Fitting an antibody to a charged helical surface

How do you grip a surface made largely of charges? Our target is the small subunit of exodeoxyribonuclease 7 from an unclassified Gemmatimonadota bacterium. The site, two helical stretches and a connecting loop, mixes acidic and basic side chains with a few nonpolar ones. Water already solvates those charges well, so a binder must compensate for any that it covers.

Here is the target: MAEFSKQLERLEAIVRTLEAEDLDLDEALKLFEEGVERLRVAREQLAQAELKVKKVLEIETPTSSSPPPPPAPPGDR

And here is the starting antibody Fv: VH: EVQLQESGPGLVKPSQSLSLTCTVTGYSISGRRMWNWLRQLPGNKLEWMGYIDSSDRTEYNPSLKRRISITRDTSKNQFFLQLNSVTTEDTATYYCARTKSGSPGTFDYWGQGTSVTVSS VL: DIQMTQTTSSLSASLGDRVTISCRASQDIEKYLNWYQQKPDGTVKLLIYYASKLESGVPSRFSGSGSGTDYSLTISNLDQDDIATYFCQQGFTILATFGGGTKLEIK

The predicted pose of the binder on its target:
Amino acid sequence: MAEFSKQLERLEAIVRTLEAEDLDLDEALKLFEEGVERLRVAREQLAQAELKVKKVLEIETPTSSSPPPPPAPPGDR
Amino acid sequence: EVQLQESGPGLVKPSQSLSLTCTVTGYSISGRRMWNWLRQLPGNKLEWMGYIDSSDRTEYNPSLKRRISITRDTSKNQFFLQLNSVTTEDTATYYCARTKSGSPGTFDYWGQGTSVTVSS
Amino acid sequence: DIQMTQTTSSLSASLGDRVTISCRASQDIEKYLNWYQQKPDGTVKLLIYYASKLESGVPSRFSGSGSGTDYSLTISNLDQDDIATYFCQQGFTILATFGGGTKLEIK
């Protein structure tokens, strides 16, 4: 999560520069390419954090009086 | 050659506002760059204060956000710092600086610095 | 906030010497690290950007290196003109932050 926030902070700096500066094509392309990669990394980190939260919630949620009709959830809750 | 020069009062009383001018020669501030204020506090503590860009968008250091305002006057090729409600902790040397093209957070030209003392 | 640390606050060397000034970031700044020279009269000049790129007009005896959290500035063949305080600064985020400076004196 600290790395996710760091990617977003860097992405913001890139966006401000693209908005503020009259960059030549090479400069603009270099910053844009970095920004796209930062976004890709940030989205992957968010997806992995979501999976970790789902696994924790699956473990932390005890079997209730209404278990799901598909196969029983994994053992430990 | 790009040159920046700070000017303004060297002494300000607590609770008043600090106002500084940066005069730019050799480059139009209407050009698409970011124009920054920084300060050096006692003990070599350099602190970025904020910037203004060619569309009057500003970004400020969160520690100063409620007290700081950066503006510009393109007809005079100047940009300005206003810091409200100053205390003795605002005693510093103040610098203006330009952001290097394509390099966010990099300051390629600096003014000479102007000393400001906040004292009763 | 990204904290920048220069543990050496001052150092003394002789003309012609080679010195290295260290800088550490509190997190990976991916080479978005700049070096500045502040002369005794207070004037400030960009020396190195992106960890190792020499700014135009800066003598080649200045060089920078590092990655991740650890960076250094090397000054070779020290000259009287090198009497100054040297600051590192991260440009990774909008909130630029500086090290505490390393004052260089020449005997």
């Amino acid at each position: 999560m600290a790395e996710f926030s760091k990617q977003l902070e860097r992405l913001e700096a890139i966006v401000r520069t693209l908005e503020a500066e009259d960059l030549d094509l090479d400069e603009a392309l270099k910053l844009f390419e970095e920004g796209v990669e930062r976004l890709r990394v940030a989205r992957e980190q968010l997806a992995q954090a979501e999976l970790k939260v789902k696994k924790v919630l699956e473990i932390e949620t005890p079997t209730s009086s209404s278990p799901p009709p598909p196969p029983a959830p994994p053992g430990d809750r | 050659e790009v040159q920046l020069q700070e000017s303004g009062p060297g002494l300000v009383k607590p609770s008043q506002s600090l106002s500084l001018t940066c005069t730019v020669t050799g480059y139009s501030i209407s050009g698409r760059r970011m124009w920054n204020w920084l300060r050096q506090l006692p003990g070599n503590k350099l602190e970025w204060m904020g910037y203004i860009d060619s569309s009057d968008r500003t970004e400020y250091n969160p520690s100063l956000k409620r007290r700081i305002s950066i503006t510009r006057d393109t007809s005079k090729n100047q940009f300005f710092l206003q810091l409200n409600s100053v205390t003795t902790e605002d005693t510093a040397t103040y610098y203006c600086a330009r952001t290097k093209s394509g390099s966010p957070g990099t300051f390629d030209y600096w003014g000479q610095g102007t000393s400001v003392t906040v004292s009763s | 906030d990204i904290q920048m640390t220069q543990t050496t606050s001052s150092l003394s060397a002789s003309l012609g010497d080679r010195v290295t000034i260290s800088c550490r970031a509190s997190q990976d700044i991916e080479k978005y690290l700049n070096w500045y020279q502040q002369k005794p009269d207070g004037t400030v000049k960009l020396l190195i950007y992106y960890a190792s790129k020499l700014e135009s007009g800066v003598p080649s005896r200045f060089s920078g290196s590092g990655s991740g959290t650890d960076y250094s500035l090397t000054i070779s063949n020290l000259d009287q003109d090198d009497i100054a305080t040297y600051f590192c600064q991260q440009g990774f985020t909008i909130l630029a932050t500086f090290g505490g400076g390393t004052k260089l004196e020449i005997k």

Numbering is sequential along each chain. Binder residues carry VH or VL, and unprefixed residues belong to the target. Every structure and outcome you will meet is a computer prediction, untested by experiment.

We begin with VH S101H and VH P104D, in the third heavy-chain loop. The serine hydrogen-bonds to E27, and the proline rests against T17. The pair leaves us with a far weaker predicted binder, and no reliable pose to inspect. Replacing a rigid, nonpolar ring with a charge may be costly, but we cannot separate the mutations. The starting sequence remains our working design.

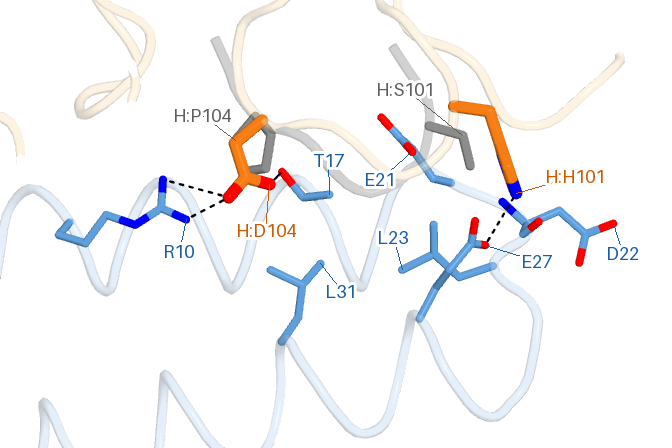
VH S101H and VH P104D near T17, E21 and E27, with old side chains gray, new ones orange and target residues blue. Here and below, any dashes link polar atoms that lie close in one sampled model; the text follows the consensus of the predictions, so the two can differ.

Next comes VH T99I, at a threonine that only grazes E21. According to the prediction, it makes the binder better at holding the target, so we keep it. Isoleucine is just as peripheral, but VH M34 now reaches E21 and VH P104 meets L31. The benefit is probably indirect, with a more hydrophobic residue settling the loops around it.

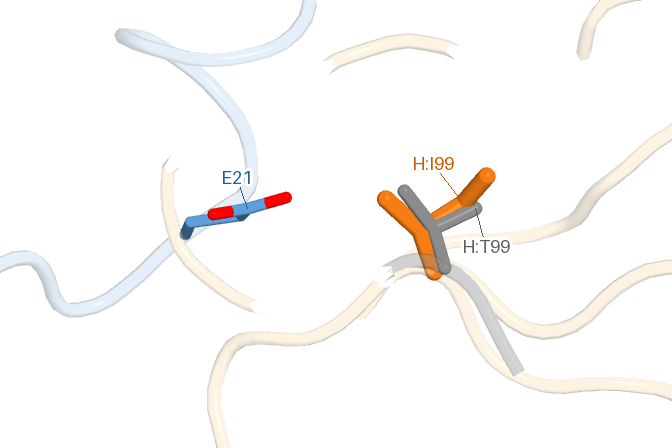
VH T99I with E21.

Now take VL E30G, VL F92W and VL T93I. The glutamate forms salt bridges with K6 and R38, the phenylalanine lies against K6, R10 and R38, and the threonine touches E9. This candidate is predicted to bind more loosely, and we set it aside. Isoleucine still touches E9, but glycine makes no lasting contact and tryptophan misses K6. Losing an acid between two basic residues is a plausible cause.

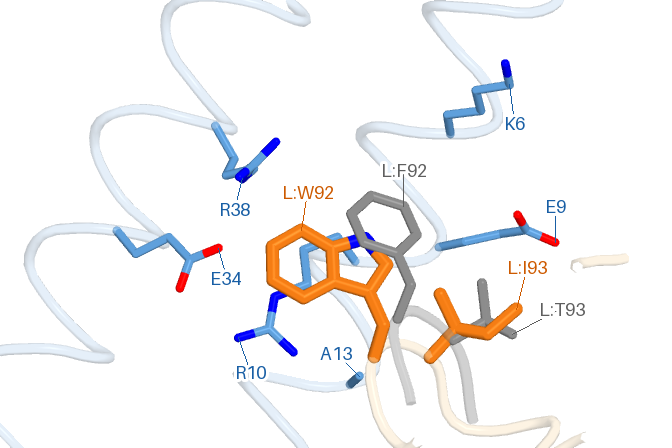
VL F92W and VL T93I near K6, E9, R10 and R38.

Consider VL Y32R, VL F92L and VL I94V. The tyrosine hydrogen-bonds to R10 and E34, the phenylalanine spans K6, R10 and R38, and the isoleucine covers E12 and A13. In modelled binding, this variant underperforms the working design. Valine keeps both contacts, while leaving position 92 to leucine loses R38. The arginine pairs with E34 but sits close to R10 and R38, whose repulsion may outweigh that gain.

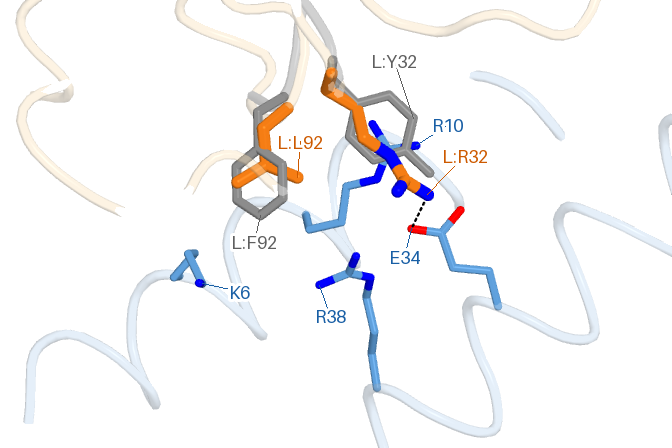
VL F92L and VL Y32R among K6, R10, E34 and R38.

VH M34L changes a first-loop methionine that touches T17, A20 and E21. From what the model says, it likely has no effect on binding, so methionine stays. Leucine contacts only A20, which suggests that the other two contacts add little.

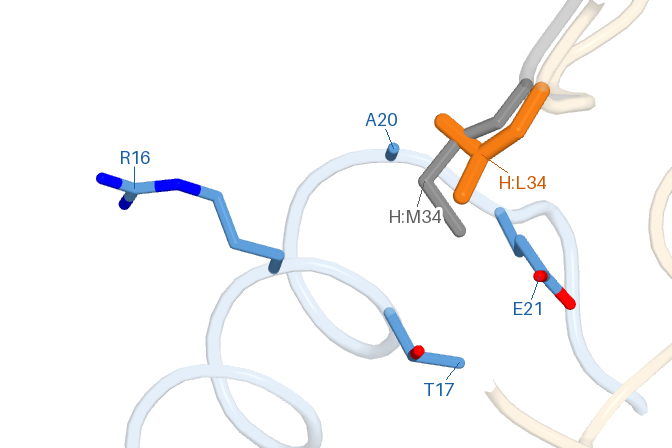
VH M34L near T17, A20 and E21.

We turn to VH Y51Q with VH S101L. The tyrosine brushes R16, and the serine is the hydrogen-bond partner of E27. The predicted call is enhanced binding, and both mutations enter the working design. Glutamine still only brushes R16, but VH D53 gains a salt bridge to that arginine. Leucine trades the hydrogen bond for packing against E21 and L23. Nonpolar contact may be worth more here than a bond that water can replace, though either mutation could be responsible.

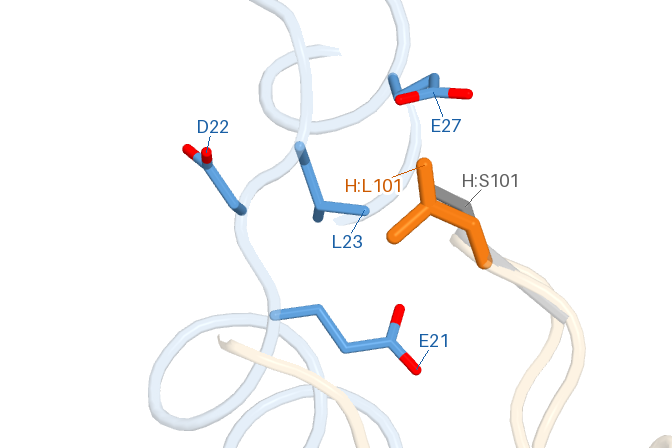
VH S101L near E21, L23 and E27.

Now we try VH K100N and VL E30A. The lysine is at the fringe of E21, while the glutamate bridges K6 and R38. These leave a much weaker predicted binder, without a trustworthy pose. Both candidates lacking this glutamate have lost ground, which hints that its charge matters, although neither changes it alone.

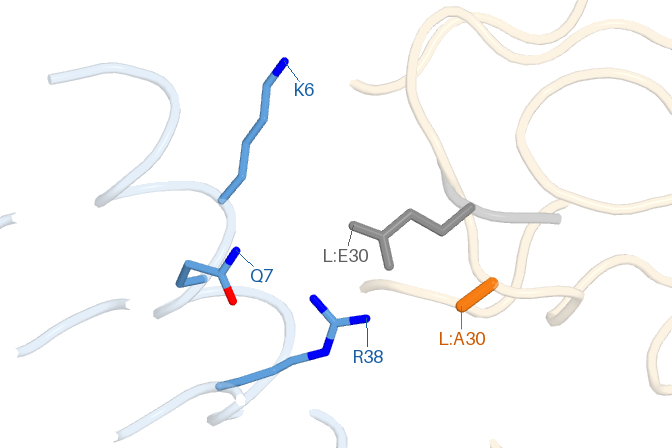
VL E30A with K6 and R38.

Take VH D53R, VL Y32K and VL G91P together. The aspartate pairs with R16 and touches A20, the tyrosine bonds to R10 and E34, and the glycine backbone bonds to R10. The prediction makes this binder far worse at holding the target, and no dependable pose emerges. There are three suspects: two new positive charges where target arginines were bound, and a proline constraining a bonded backbone.

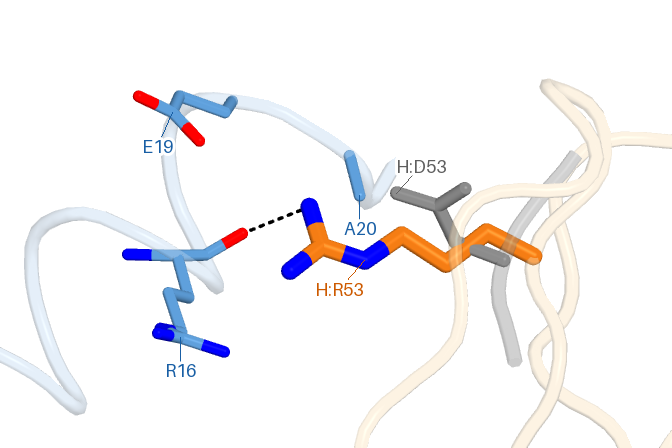
VH D53R near R16, E19 and A20.

Our next pair is VH R32Y and VL I94V. The arginine lies along A20, E21 and D22 and hydrogen-bonds to the backbone of E19, while its own backbone bonds to that of D22. The isoleucine touches E12, A13 and R16. This candidate is expected to bind far more loosely. Tyrosine retains E21 and D22 but loses A20 and both bonds, and valine falls short of R16. Arginine probably suits this acidic turn, though the valine may share the blame.

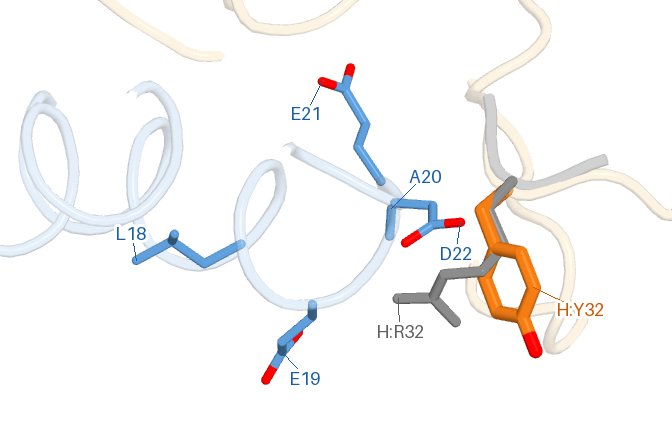
VH R32Y beside the stretch from L18 to D22.

VH E59R reverses a charge. The glutamate forms a salt bridge with R16 but also sits near E12. The variant's predicted binding parallels the working design, and we do not adopt it. Arginine packs against R16 despite their like charges, while VH Q51 gains a hydrogen bond to R16 that may compensate. With an acid and a base both nearby, either charge is probably a compromise.

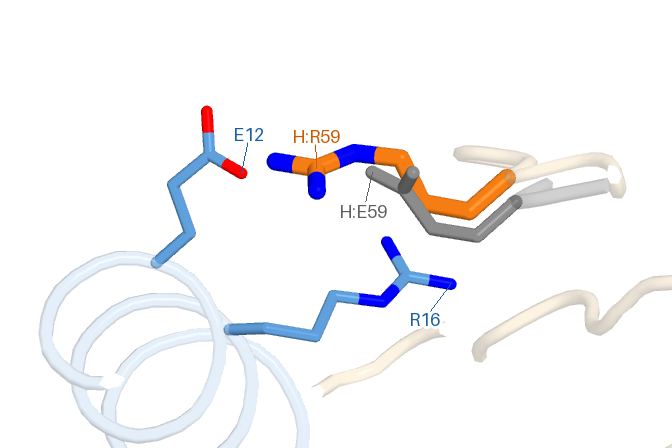
VH E59R with E12 and R16.

Now combine VH M34L, VH E59R and VH S103T. The methionine touches A20 and E21, the glutamate sits by E12 and R16, and the serine has no persistent partner. The model says this likely enhances binding, so all three go into the working design. Leucine packs against R16 and A20, arginine forms a salt bridge with E12, and VH Q51 bonds to R16. Threonine merely skims E21. The first two mutations were each neutral alone, so the gain may come from threonine or from the combination.

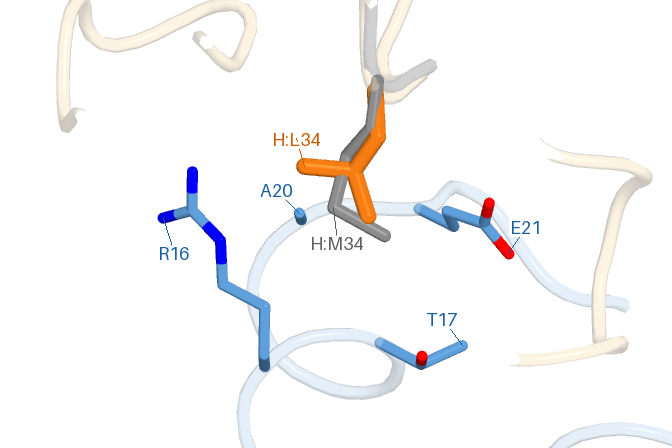
VH M34L near R16, T17, A20 and E21.

Look next at VH G102P, where the glycine backbone hydrogen-bonds to E21. The predicted call is sharply reduced binding. Proline touches E27, but the bond to E21 is gone. It has no amide hydrogen to donate and restricts backbone angles, and either could explain the loss.

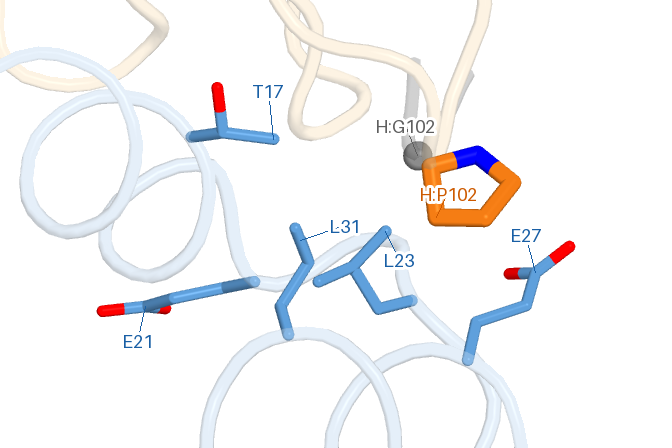
VH G102P near E21, L23 and E27.

Then come VH R33F and VH Q51T. The arginine lightly touches A20 and E21, and the glutamine bonds to R16. We are left with a far weaker predicted binder. Phenylalanine only grazes A20, the shorter threonine loses the bond, and VH L34, VH D53 and VH R57 each give up a contact with R16. The arrangement around R16 seems to depend on several residues at once.

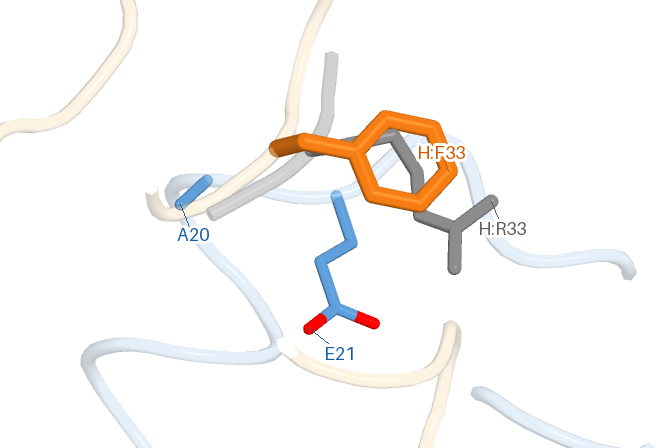
VH R33F with A20 and E21.

Here are VH Q51W and VL F92Q, replacing that same partner of R16 and the ring across K6, R10 and R38. According to the prediction, the binder becomes worse at holding the target. Tryptophan packs against R16 without a hydrogen bond, and the VH D53 salt bridge disappears, perhaps through crowding. The new glutamine retains only R10. Every replacement of VL F92 has reached fewer basic residues, although each came with other mutations.

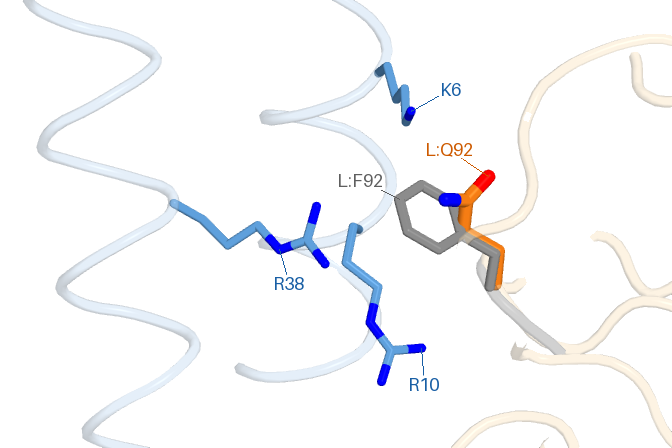
VL F92Q with K6, R10 and R38.

Consider VH R33P with VH R57W. The first arginine skims A20 and E21, and the second bonds to R16 through its backbone. Modelled binding is much looser. Tryptophan preserves the backbone bond, and proline hardly touches E21, but neighboring VH R32 loses A20 and its bonds to E19 and D22. Proline may distort that loop. Since the phenylalanine candidate also suffered, the arginine at VH 33 may itself matter.

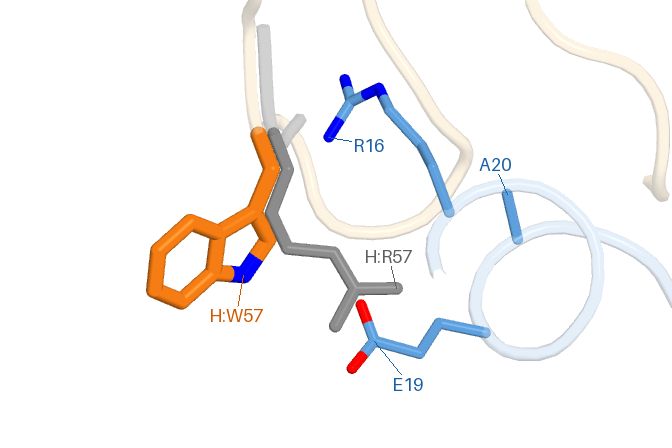
VH R57W near R16, E19 and A20.

VH L101I rearranges the branching of the side chain against E21 and L23. Its predicted binding matches the working design, and leucine stays. Isoleucine makes the same contacts, so the exact shape seems unimportant here.

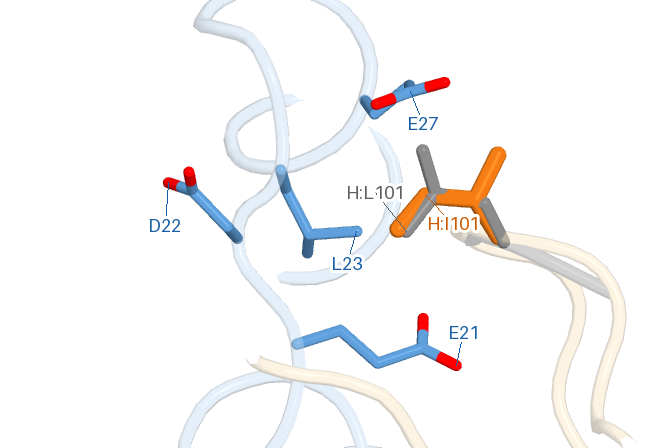
VH L101I near E21 and L23.

Now take VH R57K, VH L101Y and VL Y32F. The arginine backbone bonds to R16, the leucine covers E21 and L23, and the tyrosine bonds to R10 and E34. The model suggests no real effect on binding, and we keep the working design. Lysine retains the backbone bond and pairs with E19, though it sits near R16. The new tyrosine packs against L23 and E27 and bonds to the backbone of D24. Phenylalanine still lies against R10, without hydrogen bonds. Gains and losses may cancel.

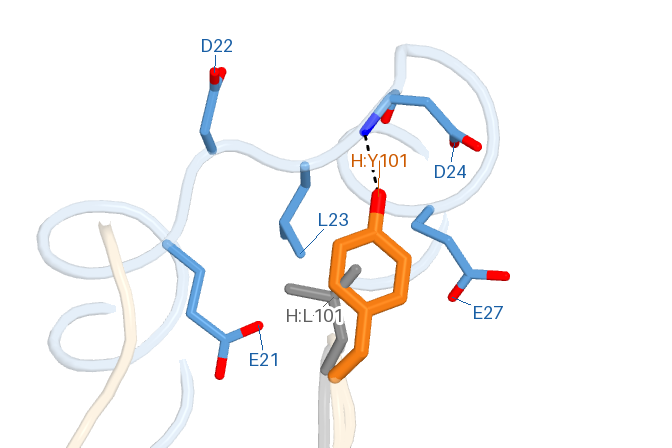
VH L101Y near L23, D24 and E27.

The best design overall therefore carries VH M34L, VH Y51Q, VH E59R, VH T99I, VH S101L and VH S103T, with VL unchanged. It is predicted to bind far better than the start, with a confidently modelled interface.

Its sequence is: VH: EVQLQESGPGLVKPSQSLSLTCTVTGYSISGRRLWNWLRQLPGNKLEWMGQIDSSDRTRYNPSLKRRISITRDTSKNQFFLQLNSVTTEDTATYYCARIKLGTPGTFDYWGQGTSVTVSS VL: DIQMTQTTSSLSASLGDRVTISCRASQDIEKYLNWYQQKPDGTVKLLIYYASKLESGVPSRFSGSGSGTDYSLTISNLDQDDIATYFCQQGFTILATFGGGTKLEIK

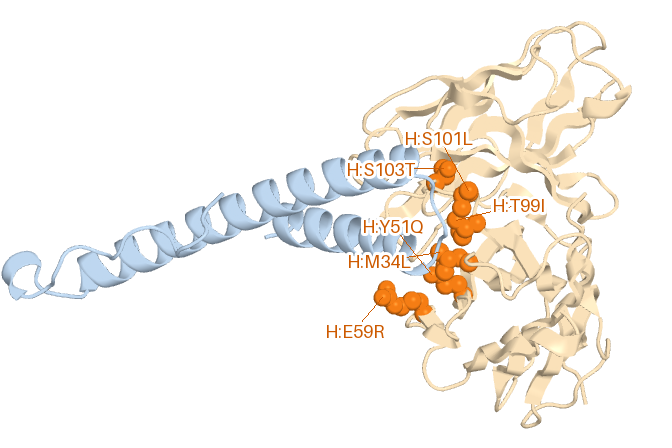
The final complex, with the target pale blue, the binder pale orange and side chains that differ from the start as orange spheres.

So what does this target want? At the acidic turn from E19 to D22, the predictions favor arginines at VH 32 and 33, glycine at VH 102, and a sizable, largely nonpolar side chain at VH 101 against L23. Isoleucine at VH 99 appears to support this region, while proline at VH 104 meets T17 and L31. Around R16, they favor leucine at VH 34, glutamine at VH 51 and aspartate at VH 53, with arginine at VH 59 reaching E12.

For the basic cluster of K6, R10 and R38, they favor an acid at VL 30, an aromatic ring at VL 32 and phenylalanine at VL 92, with isoleucine at VL 94 covering E12 and A13. They argue against proline at VH 102 and, less firmly because these mutations came in groups, against proline at VH 33 or VL 91 and positive charge at VH 53 or VL 32.